# Stepwise substitutions in a minibinder against a DUF4303 protein

The target is a DUF4303 domain-containing protein from Eikenella.

Target sequence: MIKNILFQAVKDDFLQLAKLAKGREIYGCTLVTGSDFGNVAMKIAVYTKRNREPNWYADEWELDSSDLSSSALSEVDKKIMARLIEKQECLKNDMLPLFVGALKELKNFLGGQEIADAGRICFFVSVIDDDGSVEAQTAQELNSNAIFQAFSSR

Starting binder: MPFLKFAEIDGHMEGKSPSEKADILEEMLKEILEALKNGDDEFLSQFPKEEIRELVRLYRKYRKKKEEQ

Predicted complex (target, then binder):
């Protein structure tokens, strides 16, 4: 049910955040959720003029879909929260594959676009207050070996 | 964190059994769920996402304690 609207919202919000990047090179894209997987937002990372060293800690990234005035992910977020209330259990088994799938579809979409070079972006799922295992696992699944090696030596 | 909502919840829950606490939280969550389904953004503005997640966590906690008796 939620899959198609999540995939579209991820694309829409990425495009909005990319406009705010104002031509800076995007090197990171993550879907951020809590430990119960009952919410979603997107963050992207851009290089700055002074610092070409990637920062892989998404809580420090400036471009956040929750700051957008018309975020499509904010509507999907409400639907996920309603499901958390209804199920009253952690949603990881249902939602993690959907978040990974959405990032795969975004990566495919960006392969045909000039706004960002998907082959130079590290995609992963971030979990607040987690031990980093989901981040590492999803980064390994979603990226080339070269990008994953850069992410994992962080 | 939504400390204001916690302060209100703490006052309503003071001195109550786990079963009574679960009932209070269940009623609050039913209203929030209805608002999410209806897109009632004015009502939802009273509950930041972090508060809703904490209410769900607390409800699970007290429901579980009731069932362990």
């Amino acid at each position: 049910m939620i899959k198609n609207i999540l995939f579209q919202a991820v694309k829409d919000d990425f495009l909005q955040l990319a406009k705010l990047a104002k031509g800076r090179e995007i090197y990171g894209c993550t879907l951020v959720t809590g430990s119960d997987f009952g919410n979603v937002a997107m963050k992207i990372a851009v290089y700055t003029k002074r610092n070409r060293e990637p920062n892989w800690y998404a809580d420090e990234w400036e471009l956040d879909s929750s700051d957008l005035s018309s975020s499509a992910l904010s509507e999907v977020d409400k639907k996920i929260m309603a499901r958390l209330i209804e199920k009253q259990e952690c949603l990881k088994n249902d939602m993690l594959p959907l978040f990974v799938g959405a990032l795969k579809e975004l990566k495919n979409f960006l392969g045909g676009q000039e706004i960002a070079d998907a082959g130079r972006i590290c995609f992963f799922v971030s979990v607040i207050d987690d031990d980093g295992s989901v981040e590492a696992q999803t980064a390994q699944e979603l990226n080339s070996n070269a990008i994953f090696q850069a992410f994992s030596s962080r | 964190m939504p400390f204001l909502k916690f302060a209100e919840i703490d006052g309503h829950m003071e001195g109550k059994s786990p079963s009574e606490k679960a009932d209070i939280l269940e009623e609050m969550l039913k209203e929030i769920l209805e608002a999410l389904k209806n897109g009632d953004d004015e009502f939802l503005s009273q509950f930041p996402k972090e508060e809703i997640r904490e209410l769900v966590r607390l409800y699970r906690k007290y429901r579980k304690k009731k069932e362990e008796q």

All structures and outcomes here are computed predictions, not laboratory measurements.

## Step 1: Position 53

With alanine in place of Arg53, in the binder's fourth helix, predicted engagement of the target intensifies greatly. Arg53 lies against target Gly34, Asp36 and Met81, forming a salt bridge with Asp36, whereas alanine only grazes Asp36 and Leu84. Binder Arg57 takes over the bridge, and binder Lys49 gains contact with target Asn39. The small side chain may let these neighbors settle into better positions. This variant becomes the parent.

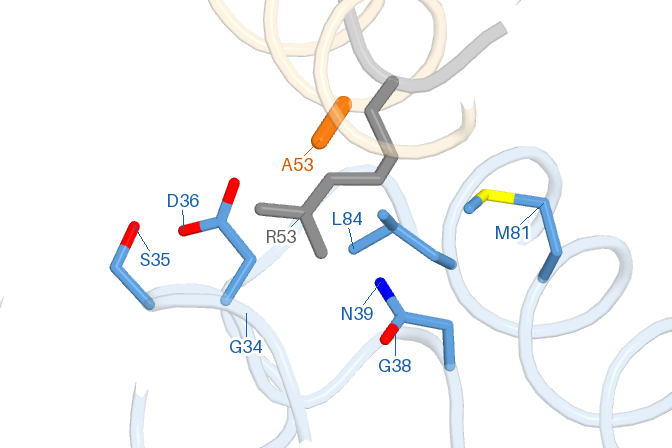
Alanine in place of Arg53 near target Asp36, Met81 and Leu84, with the old side chain gray, the new one orange and target residues blue. Throughout, dashed lines are the polar contacts of just the one model drawn; the text counts only contacts that most of the models share.

## Step 2: Positions 26 and 59

The mutant with asparagine in place of Glu26 and alanine in place of Tyr59 is expected to bind more avidly than the parent. In the second helix, Glu26 has no stable contact, while asparagine's amide hydrogen-bonds to Gln88 in a target loop. Alanine gives up most of Tyr59's packing on that same glutamine. A polar contact thus replaces an aromatic one, though the two contributions cannot be separated. Both substitutions carry forward.

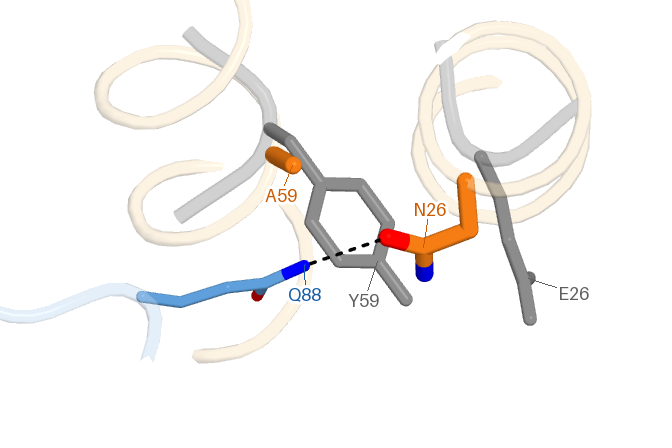
Asparagine in place of Glu26 and alanine in place of Tyr59, beside target Gln88.

## Step 3: Position 37

With tryptophan in place of Lys37, modelled binding remains comparable. The second-helix lysine forms a salt bridge with target Glu86, whereas the indole ring only brushes Ala82 and Glu86. This suggests the bridge is dispensable, as solvent-exposed charge pairs often are. The parent stays.

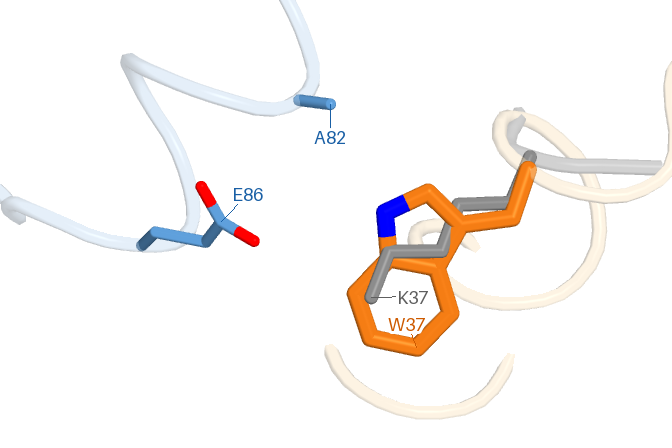
Tryptophan in place of Lys37, near target Ala82 and Glu86.

## Step 4: Positions 26, 33 and 49

Aspartate in place of Asn26, asparagine in place of Leu33 and tyrosine in place of Lys49 bring a large loss in predicted affinity. Asp26 keeps the hydrogen bond to target Gln88. Asn33 hydrogen-bonds to target Glu86 but sets a polar amide against nonpolar Ala82 and Ile85. Tyr49 bonds to the backbone of target Gly38 and reaches Leu84, giving up the salt bridge to Asp77. The new bonds may not repay the lost charge pair and hydrophobic cover. None of the three is kept.

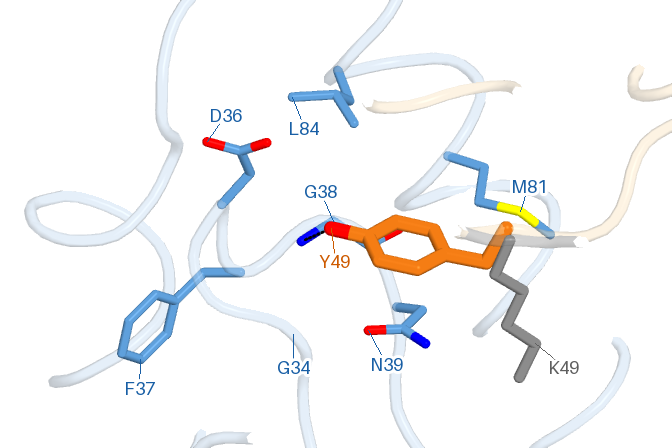
Tyrosine in place of Lys49, among target Gly38, Asn39, Met81 and Leu84.

## Step 5: Position 26

The variant with isoleucine in place of Asn26 is predicted to bind less strongly. Isoleucine's side chain cannot hydrogen-bond to target Gln88 and finds no lasting contact of its own. As a lone substitution, it supports the inference that a polar partner for Gln88 is useful here. Asn26 stays.

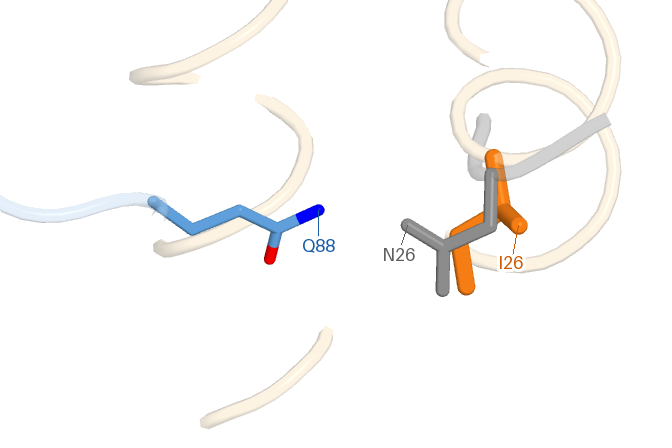
Isoleucine in place of Asn26, near target Gln88.

## Step 6: Positions 32 and 49

With proline in place of Ile32 and asparagine in place of Lys49, the design is a weaker predicted binder than the parent. Proline loses the packing on target Ile85 and may distort the second helix. Asn49 still touches target Met81, but trades the Asp77 salt bridge for a hydrogen bond and leaves Asn39.

Elsewhere, binder Leu44 meets target Lys78, while binder Arg60 meets Glu89 and, along with Arg63, loses its hydrogen bond to Gln88. These scattered changes suggest a shifted fit, and the parent is retained.

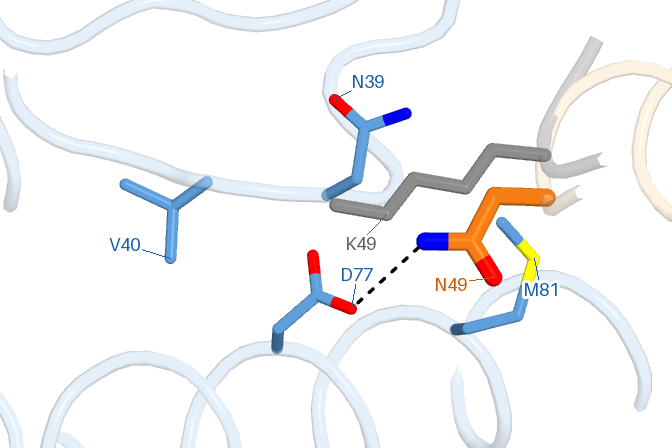
Asparagine in place of Lys49, near target Asn39, Asp77 and Met81.

## Step 7: Positions 33, 36 and 53

With glutamate in place of Leu33, proline in place of Leu36 and serine in place of Ala53, computed engagement wanes sharply. Glu33 puts a charge against target Ala82 and Ile85. Pro36 still touches target Lys78 and Met81 but loses Ala82, and proline suits a helix poorly. Ser53 hydrogen-bonds to target Asp36, while binder Arg57 loses its bridge there.

Binder Ile32 gains contact with target Met81 as Lys49 loses it, and binder Lys37 parts from Glu86. Disrupted hydrophobic packing is a plausible cause, though no substitution is isolated. All are dropped.

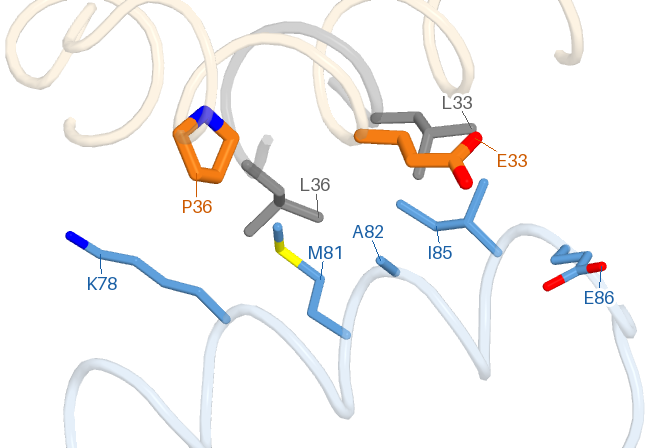
Glutamate in place of Leu33 and proline in place of Leu36, facing target Lys78, Met81, Ala82, Ile85 and Glu86.

## Step 8: Positions 36 and 56

The mutant with lysine in place of Leu36 and asparagine in place of Val56 is expected to bind far less avidly. In the parent, Leu36 rests on target Lys78, Met81 and Ala82, and Val56 on Leu84, Ile85 and Gln88. The variant cannot be placed reliably on the target, so its contacts are unknown. Polar groups likely suit this mostly nonpolar surface poorly, and Lys36 could repel target Lys78. The parent stands.

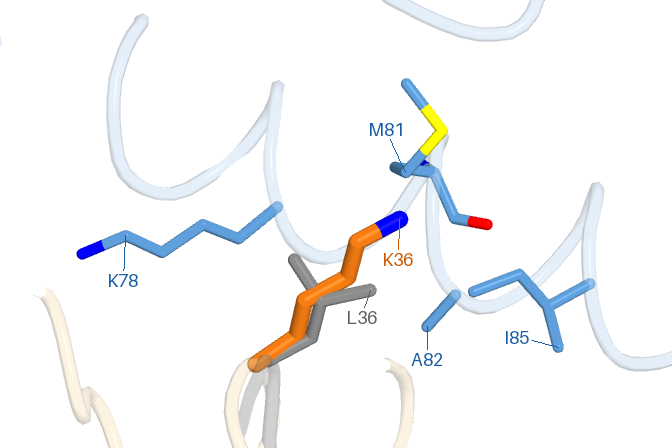
Lysine in place of Leu36, with the variant laid onto the parent's pose near target Lys78, Met81, Ala82 and Ile85.

## Step 9: Positions 26, 41 and 57

With glutamine in place of Asn26, tyrosine in place of Asp41 and histidine in place of Arg57, predicted binding deteriorates. Gln26 preserves the hydrogen bond to target Gln88. In the third helix, Tyr41 leans on target Lys78 but cannot replace aspartate's salt bridge. The shorter, mostly neutral His57 loses arginine's hydrogen bond to target Ser35 and its bridge to Asp36. Binder Arg60 also releases the backbone of target Gln88. The two missing charge pairs may explain the decline, and nothing carries forward.

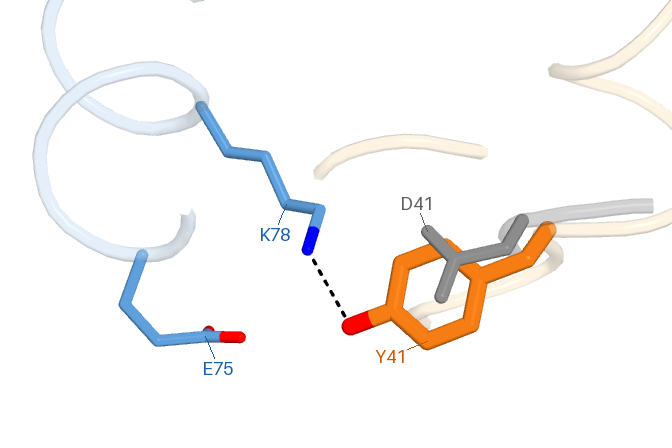
Tyrosine in place of Asp41, near target Glu75 and Lys78.

## Step 10: Positions 41 and 57

Alanine in place of Asp41 and glutamate in place of Arg57 are predicted to cost a great deal of affinity. Neither holds a target contact, so the links to Lys78, Ser35 and Asp36 vanish, and binder Arg60 again loses its backbone bond to Gln88. The fall is larger than in step 9, perhaps because Glu57 brings a like charge toward target Asp36, or because alanine leaves Lys78 without even packing. The parent is unchanged.

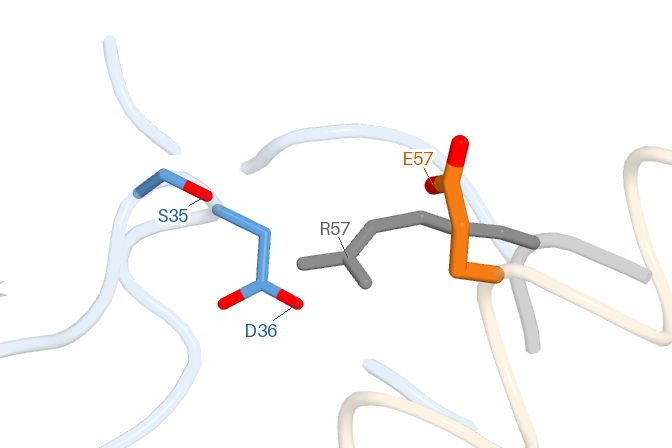
Glutamate in place of Arg57, near target Ser35 and Asp36.

## Step 11: Positions 27, 60 and 61

The variant with alanine in place of Glu27, lysine in place of Arg60 and histidine in place of Lys61 is predicted to bind more strongly. Positions 27 and 61 have no stable target contact before or after. In the fourth helix, Lys60 exchanges arginine's hydrogen bond to the backbone of target Gln88 for a salt bridge with Glu89. That pairing is the visible candidate for the gain, although indirect effects of the other two remain possible. All three enter the parent.

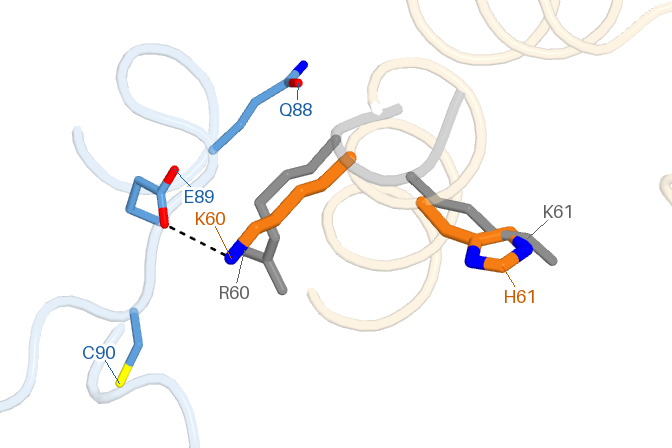
Lysine in place of Arg60 and histidine in place of Lys61, near target Gln88 and Glu89.

## Step 12: Positions 26, 32 and 44

With histidine in place of Asn26, tyrosine in place of Ile32 and valine in place of Leu44, the design is a weaker modelled binder. His26 loses the hydrogen bond to target Gln88, Tyr32 keeps the packing on Ile85, and Val44 gives up leucine's faint contact with Lys78. The missing bond echoes step 5, but the bulkier tyrosine could also contribute. The substitutions are discarded.

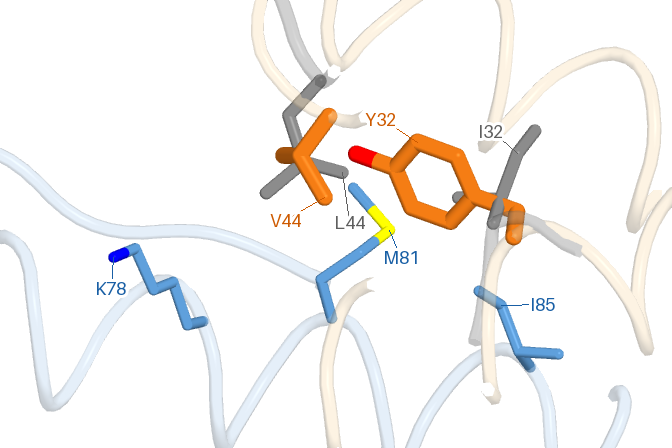
Tyrosine in place of Ile32 and valine in place of Leu44, near target Lys78, Met81 and Ile85.

## Step 13: Position 1

With serine in place of Met1, predicted engagement persists essentially unchanged. Neither residue makes lasting contact with the target from the binder's N-terminal loop, which fits the neutral result. Met1 stays.

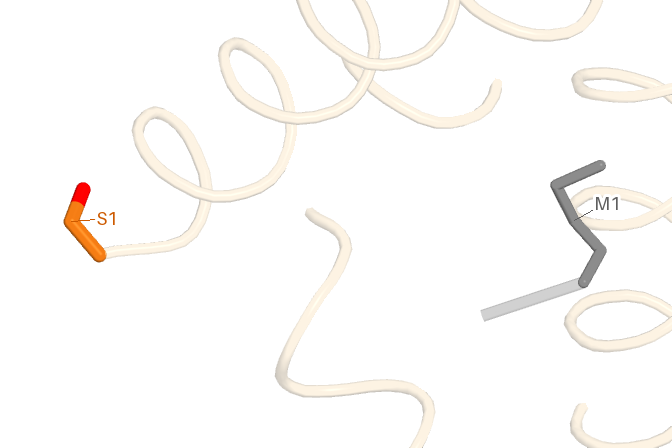
Serine in place of Met1, with the old binder laid onto the new pose and no target residue close enough to draw.

## Step 14: Position 34

The mutant with asparagine in place of Glu34 is expected to bind about as the parent does. Although it adjoins Leu33 in the second helix, position 34 holds no target contact with either side chain, so its charge appears to matter little. Glu34 is retained.

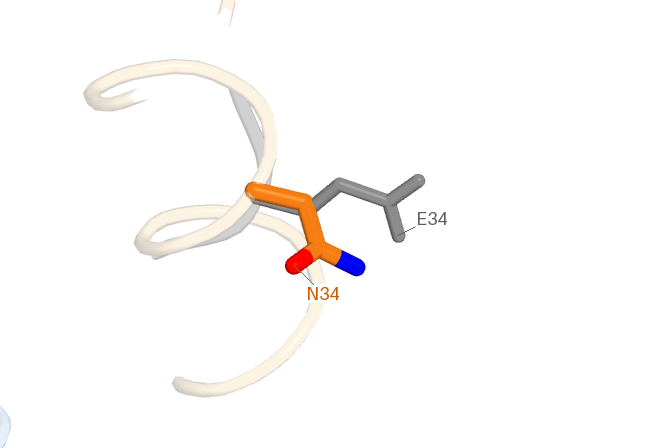
Asparagine in place of Glu34, with no target residue near enough to draw.

## Step 15: Positions 49, 56 and 57

With threonine in place of Lys49, glutamine in place of Val56 and aspartate in place of Arg57, computed binding deteriorates severely. No dependable bound arrangement emerges. The substitutions remove the fourth helix's positive partners for target Asp77 and Asp36, and put a polar group where valine covers Leu84 and Ile85. Any of these could be responsible, and the parent remains.

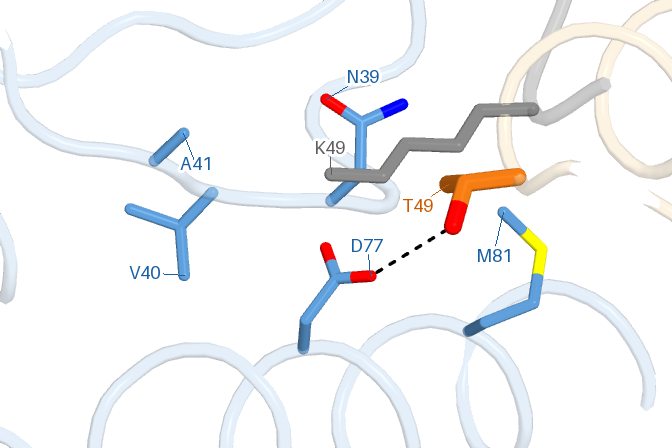
Threonine in place of Lys49, near target Asn39, Asp77 and Met81.

## Step 16: Positions 29 and 56

Lysine in place of Leu29 and phenylalanine in place of Val56 cause a large loss in modelled affinity. Both original residues pack on target Ile85, and the variant's placement is too uncertain to assign contacts. Lysine would bring a charge to that nonpolar spot, while phenylalanine may be too large for valine's space. Neither is adopted.

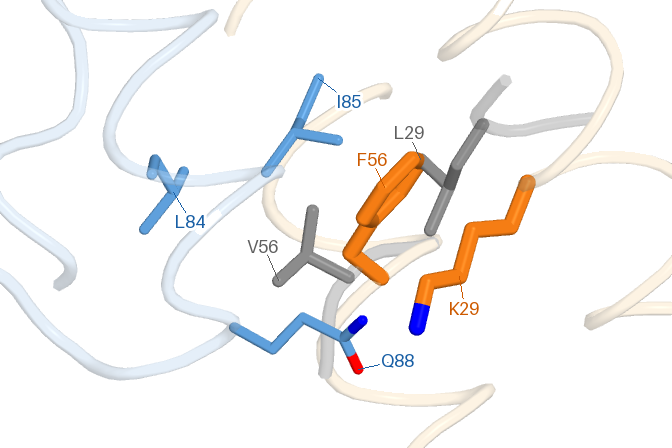
Lysine in place of Leu29 and phenylalanine in place of Val56, near target Leu84, Ile85 and Gln88.

## What the predictions favor

The best design is the step 11 variant, with a confidently modelled interface and far better predicted binding than the start. It carries Asn26, Ala27, Ala53, Ala59, Lys60 and His61.

Final binder: MPFLKFAEIDGHMEGKSPSEKADILNAMLKEILEALKNGDDEFLSQFPKEEIAELVRLAKHYRKKKEEQ

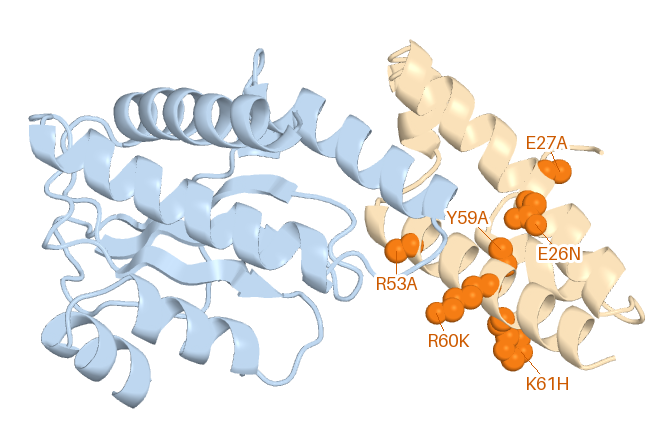
The final complex, with the target pale blue, the binder pale orange and side chains that differ from the start shown as orange spheres.

The predictions favor aliphatic side chains over the target helix bearing Met81, Ala82, Leu84 and Ile85. Binder Leu29, Ile32, Leu33, Leu36, Ile52 and Val56 supply them, though Ile52 is never varied.

Around this patch, the predictions favor complementary charges: binder Lys49 for target Asp77, Arg57 for Asp36, Lys60 for Glu89, and Asp41 for Lys78. Evidence for these pairs comes from combined substitutions. Single substitutions support a small residue at binder position 53 and a hydrogen-bonding one, such as asparagine, at position 26 facing target Gln88. Binder positions 1, 34 and 37 tolerate the changes tried.

The changes to avoid are those seen in variants with poorer predicted binding: polar or charged groups on the hydrophobic patch, proline in the second helix, an aromatic ring at position 56, and an acid at position 57 facing target Asp36.